The target is a lysozyme inhibitor LprI family protein from Acinetobacter baumannii.

Target sequence: MGIVSQNIDSPTNPVRFKLKEAQRAWIQYKEKDCQFQSSPVLKGSLYPFVHNACLVEKTENRIKELQDMQECRSGNEPGCL

Starting antibody Fv, numbered sequentially along each chain: VH: EVQLQQSGPELVKPGASVKISCKTSGYTSTRYLEYWVKQSLGKSLEWIGGNFPVLGIITYKQFFKGKATLTVDKSSSTAYMELRSLTSEDSAVYYCARLDFNGALLSYFWGQGTSVTVSS VL: DIVMTQSQKFMSTSVGDRVSVTCKSSQNINSELAWYQQKPGQSPKALIYSASTRYSGVPDHFTGSGSGTDFTLTISNVQSADLAEYFCQQFFDITLTFGGGTKLEIK

A model of the two together, with the target as the first chain:
């Protein structure tokens, strides 16, 4: 959802909008990549398990990336988004 | 490189239980299935059951429900299979095996096997 | 459960020959099948996955073919080191059943 505080947004820096665009692309990537990663077991009863495991892993990794991004901005460190 | 190291041979009496360990080293992926296989002397490989740790889902072949219990300790990367109410029919080599899914490629890993002998 | 059948328990051959090990499934499994080699006293070693894809490091005289219900592992130019038992395993269903095995004897 919105990781970046609205207090960081400015008239010339639409950080929230760009984050939304990144999430939209990431959702498409997650779905396509997990279909690809599960292709060796396509149409069998094993497919849902492999596909769901891939989705869980990618989602957990993305949550961690977003949490790291939020922690970086909270510390006001140089180079944060 | 992924390696599966199983616990050592077991000599046990009928009616007892045994717990076999399978420690995985060298892996970084969570997209895997870990499963167990029984091989009696001179016989085929029998799939016992499997574990998808990321999903917390464990499945058993019907014959082994009630005989085998699969667990995992994620902190030590160690899987366990407990066999209970042992009889001479349970004497076999037991393997842990792992199937990794990475970029539509499959990687296959097997433990060295654990011999279980049930003596009368 | 999906039954995997290897109709020949034993096969005898000579060095340099070509041999085919067959495996049949009780239902369509697409190409979701692996072949293993097991030498005496050792754990199984993967040779082929997805019916025809050679596992890394496997010599090219092992080839896999077939889809649906009928599958073949072909060993061309058989070598003495190919003395082993060969198993198929299906990955279509979560209950990952094995074939009964085929022991290859080298004269």
């Amino acid at each position: 959802m919105g990781i970046v505080s609205q207090n960081i947004d400015s008239p010339t820096n639409p950080v929230r909008f760009k984050l939304k665009e990144a999430q939209r692309a990431w959702i498409q990537y997650k779905e396509k990549d997990c279909q690809f990663q599960s292709s060796p077991v396509l149409k069998g009863s094993l497919y849902p398990f492999v596909h769901n495991a891939c989705l869980v892993e990618k989602t957990e990794n993305r949550i961690k990336e977003l949490q790291d991004m939020q922690e970086c901005r909270s510390g006001n460190e140089p180079g944060c988004l | 490189e992924v390696q599966l190291q199983q616990s050592g041979p077991e000599l046990v009496k009928p009616g007892a239980s045994v717990k076999i360990s399978c420690k995985t080293s060298g892996y970084t992926s969570t997209r895997y299935l870990e499963y167990w296989v029984k091989q009696s002397l001179g016989k085929s490989l029998e799939w016992i059951g499997g574990n998808f740790p990321v999903l917390g889902i464990i499945t058993y072949k019907q014959f082994f429900k009630g005989k085998a219990t699969l667990t995992v300790d994620k902190s030590s990367s160690t899987a366990y299979m407990e066999l209970r109410s042992l009889t001479s029919e349970d004497s076999a080599v037991y393997y842990c095996a792992r199937l990794d899914f990475n970029g539509a490629l499959l990687s296959y890993f097997w433990g060295q096997g654990t011999s279980v002998t049930v003596s009368s | 459960d999906i039954v995997m059948t290897q109709s020949q328990k034993f096969m005898s051959t000579s060095v340099g020959d070509r041999v085919s090990v067959t495996c049949k499934s009780s239902q369509n499994i697409n190409s979701e099948l692996a072949w293993y080699q097991q030498k005496p006293g050792q754990s199984p070693k993967a040779l082929i996955y997805s019916a025809s894809t050679r596992y890394s490091g496997v010599p090219d005289h092992f080839t896999g073919s077939g889809s649906g219900t009928d599958f073949t592992l072909t060993i061309s130019n058989v070598q003495s080191a190919d003395l082993a038992e060969y198993f198929c395993q299906q990955f279509f269903d979560i209950t990952l059943t094995f074939g009964g095995g085929t022991k290859l004897e080298i004269k």

All structures and outcomes here were computed, and none was measured experimentally.

The first design, heavy Ser29→Asn + Arg31→Val + Leu55→Met + Gly103→Tyr, ranked level with the start, which remained the current lead. It removed Arg31's salt bridge to target Glu57, but the new residues could not be placed reliably, leaving the tie unexplained.

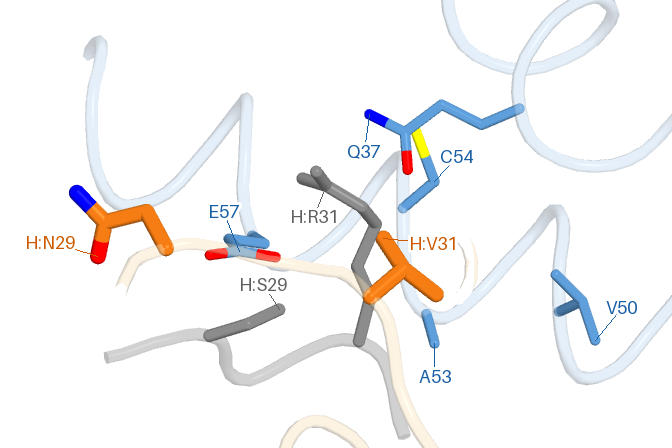
Heavy Arg31→Val and Ser29→Asn near target Gln37, Cys54 and Glu57, with old side chains gray, new ones orange and target residues blue. Here and below, any dashes link polar atoms that lie close in one sampled model; the description keeps to bonds found in a majority of the models.

Heavy Thr30→Tyr, in CDR-H1, was predicted to stabilize the complex and became the current lead. Threonine had touched and hydrogen-bonded to target Glu57. Tyrosine lay against Val56, Glu57 and Glu60 and hydrogen-bonded to Glu60, so its longer reach along the target helix probably helped.

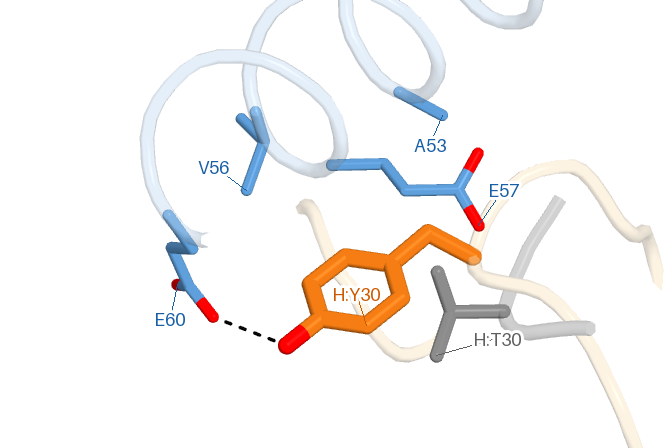
Heavy Thr30→Tyr beside target Val56, Glu57 and Glu60.

With heavy Gly103→Arg, in CDR-H3, the modelled interaction got weaker. The backbone hydrogen bond to target Gln37 survived, but arginine added no contact of its own, and heavy Tyr30, Arg31 and Phe52 each lost some packing.

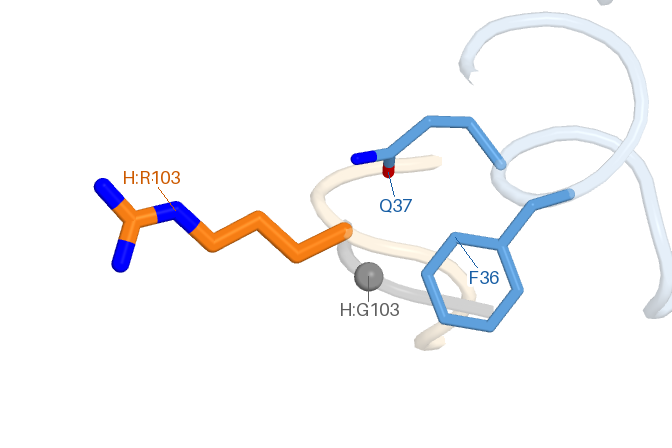
Heavy Gly103→Arg beside target Phe36 and Gln37.

Heavy Tyr27→Arg + Arg31→Tyr + Phe101→Ile + light Phe91→Met ranked lower. Arg31 had supplied the salt bridge, both phenylalanines had touched target Val41, and Tyr27 had made no steady contact. The replacements' positions were uncertain, and no single swap could be blamed.

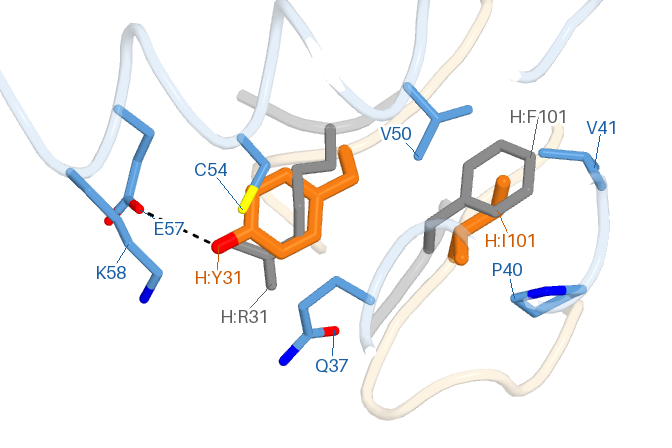
Heavy Arg31→Tyr and Phe101→Ile near target Val41, Val50, Cys54 and Glu57.

Heavy Gly103→Ile was predicted to destabilize the complex, though without a dependable structure to show why. Together with the arginine result, this suggested that glycine's small size or flexibility suited the spot beside target Gln37. Tyrosine there had tied, but other swaps could have masked a cost.

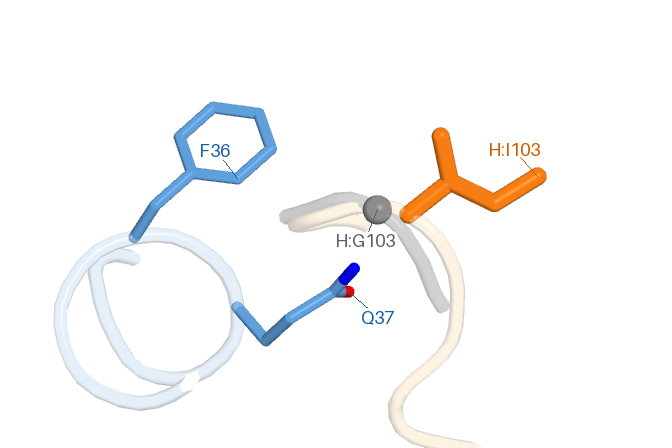
Heavy Gly103→Ile beside target Phe36 and Gln37.

Heavy Arg31→Asn + Val54→Lys + light Glu32→Tyr + Phe92→Tyr ranked higher and took over as the current lead. Asn31 gave up the salt bridge to target Glu57 and hydrogen-bonded to the backbone of target Val50. In CDR-H2, where valine had touched only target Val56, Lys54 formed salt bridges with Glu57 and Glu60, while heavy Tyr30 lost its bond to Glu60. On the light chain, Tyr32 and Tyr92 added hydrogen bonds to the backbone of target Leu42 and Lys43, respectively. Both the charge pairing and the loop bonds were plausible contributors, but the credit could not be divided.

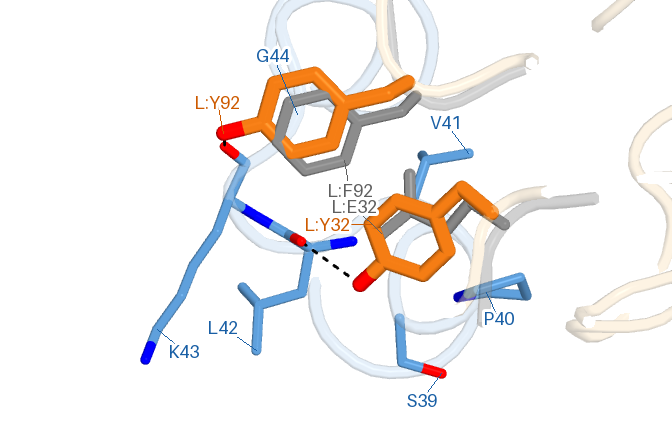
Light Phe92→Tyr and Glu32→Tyr along the target stretch from Ser39 to Gly44.

The modelled interaction got stronger with heavy Ile57→Glu, which was carried forward into the current lead. Both side chains rested against target Phe49, so the local contacts did not explain the gain. Elsewhere, heavy Gly103 regained its bond to target Gln37, and light Tyr32 gained one to the backbone of target Lys43.

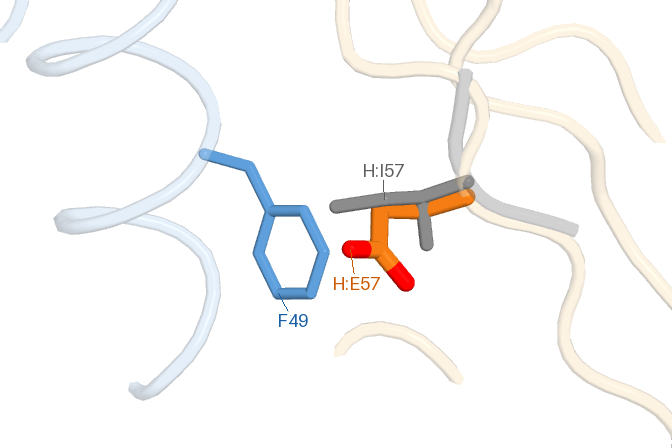
Heavy Ile57→Glu beside target Phe49.

Reverting light Tyr92→Phe, in CDR-L3, left the ranking essentially unchanged, and tyrosine stayed. The hydrogen bond to target Lys43 disappeared, but the ring still covered Lys43 and Gly44, and the backbone still paired with Ser45. The hydroxyl therefore appeared dispensable.

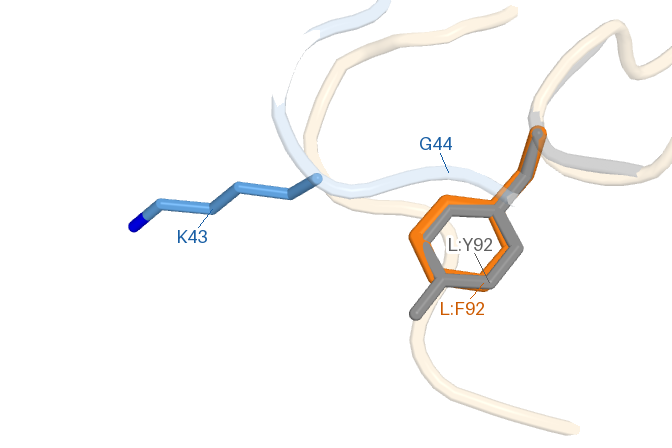
Light Tyr92→Phe beside target Lys43 and Gly44.

Heavy Ala104→Pro + Leu105→Met + light Tyr92→Val + Leu96→Pro was predicted to destabilize the complex. Pro104 kept alanine's contacts with target Phe36 and Pro40, while Met105 and Pro96 lost only marginal ones. Val92 no longer reached target Lys43, and its backbone bonded to Leu46 instead of Ser45. The missing ring or the prolines' backbone constraints might have been responsible.

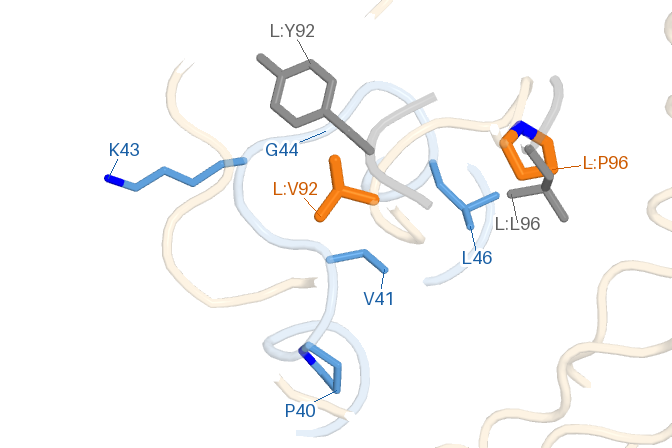
Light Tyr92→Val and Leu96→Pro near target Lys43, Gly44 and Leu46.

Heavy Phe52→Leu, in CDR-H2, ranked far lower. Phenylalanine had spanned target Phe49, Val50 and Ala53, a hydrophobic patch on the helix, whereas the smaller leucine touched only Phe49.

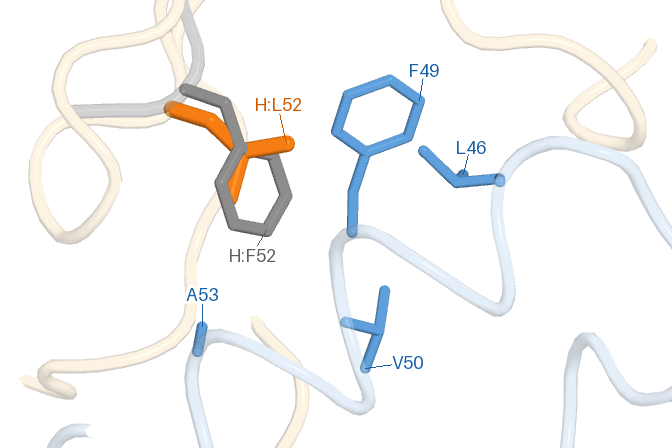
Heavy Phe52→Leu near target Phe49, Val50 and Ala53.

Heavy Phe52→Tyr made little difference to the modelled interaction and was not kept. Tyrosine also touched only target Phe49, so the lost contacts alone could not explain leucine's result. More likely, a flat aromatic ring was what mattered here.

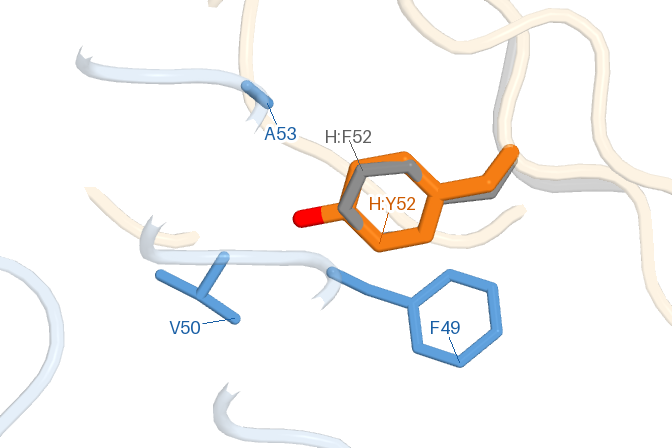
Heavy Phe52→Tyr near target Phe49, Val50 and Ala53.

Light Ile94→Val, in CDR-L3, ranked about even with the current lead, which kept isoleucine. Valine preserved the packing against target Leu46 and Phe49 and added a backbone hydrogen bond to Ser45. Either branched hydrophobic side chain seemed sufficient.

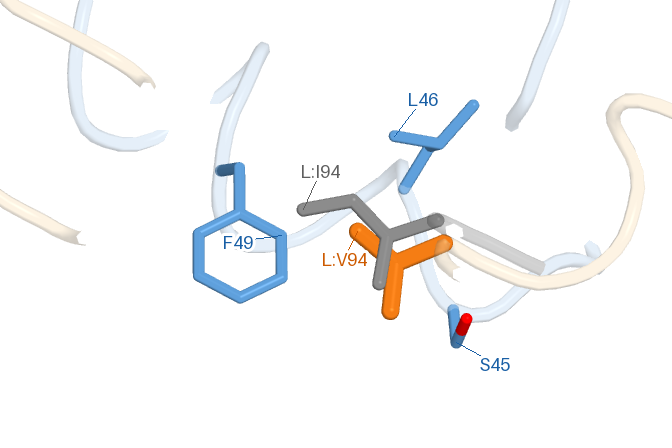
Light Ile94→Val beside target Ser45, Leu46 and Phe49.

With heavy Phe101→Tyr + light Asn30→Lys + Tyr32→Phe + Tyr92→Phe, the modelled interaction got much weaker. Tyr101 lost contact with target Leu46. Lys30 gained a hydrogen bond to the backbone of target Lys43, but Phe92 lost its own, and Phe32 lost those to both Leu42 and Lys43. Since Tyr92→Phe alone had been neutral, the other swaps were likelier causes, with Tyr32's hydroxyl one untested suspect.

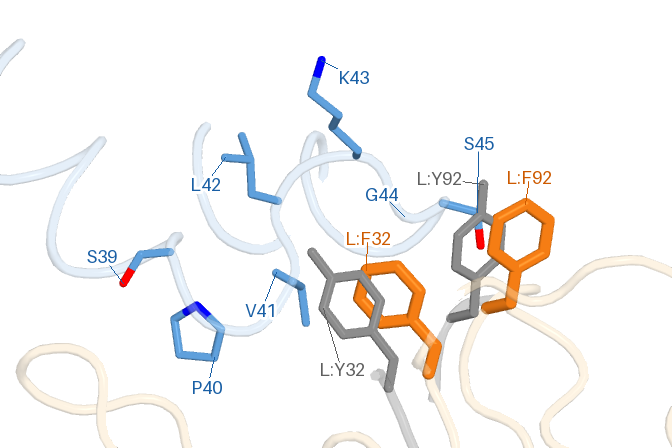
Light Tyr32→Phe and Tyr92→Phe along the target stretch from Ser39 to Ser45.

Light Asn30→Gly, in CDR-L1, ranked lower. Asparagine had only grazed target Lys43, yet without it light Tyr92 lost its hold on Lys43 and light Tyr32 lost contact with target Pro40. Asn30 may have helped position these rings.

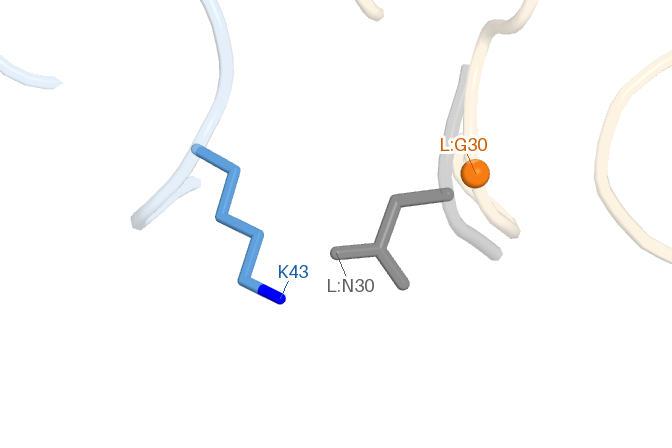
Light Asn30→Gly near target Lys43.

Heavy Asn31→Glu was predicted to destabilize the complex greatly. Asparagine had packed against target Val50 and hydrogen-bonded to its backbone, whereas glutamate lay against Ala53 and Cys54. A carboxylate cannot donate that bond, and its charge may also have been unwelcome near target Glu57.

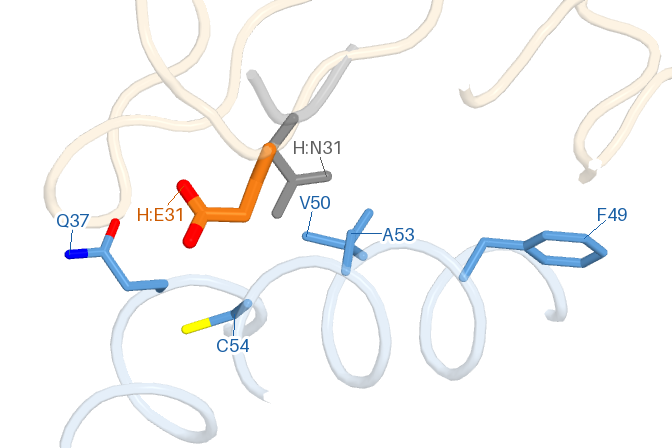
Heavy Asn31→Glu near target Val50, Ala53 and Cys54.

The best design overall carried heavy Thr30→Tyr + Arg31→Asn + Val54→Lys + Ile57→Glu + light Glu32→Tyr + Phe92→Tyr. It ranked far higher than the start, and its interface was predicted with confidence.

Final sequence: VH: EVQLQQSGPELVKPGASVKISCKTSGYTSYNYLEYWVKQSLGKSLEWIGGNFPKLGEITYKQFFKGKATLTVDKSSSTAYMELRSLTSEDSAVYYCARLDFNGALLSYFWGQGTSVTVSS VL: DIVMTQSQKFMSTSVGDRVSVTCKSSQNINSYLAWYQQKPGQSPKALIYSASTRYSGVPDHFTGSGSGTDFTLTISNVQSADLAEYFCQQFYDITLTFGGGTKLEIK

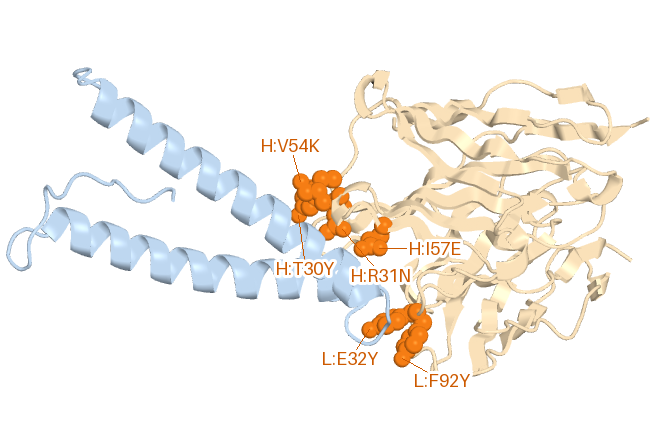
The final complex, with the target pale blue, the binder pale orange and side chains that differ from the start as orange spheres.

Against the target's hydrophobic patch from Leu46 to Ala53, the predictions favored an aromatic ring at heavy 52 and accepted isoleucine or valine at light 94, with heavy Leu55 and Phe101 completing the packing. Glutamate was preferred to isoleucine at heavy 57, for unclear reasons. Near target Val50 and the acidic Glu57 and Glu60, they favored tyrosine at heavy 30, hydrogen-bond-donating asparagine at heavy 31 and, though never tested alone, lysine at heavy 54.

Along the target loop from Pro40 to Ser45, the favored arrangement was aromatic packing with hydrogen bonds to the target backbone: tyrosine at light 32, also never tested alone, tyrosine or phenylalanine at light 92, and asparagine at light 30. The predictions argued against bulky replacements for heavy Gly103, glycine at light 30 and, most strongly, leucine at heavy 52 or glutamate at heavy 31.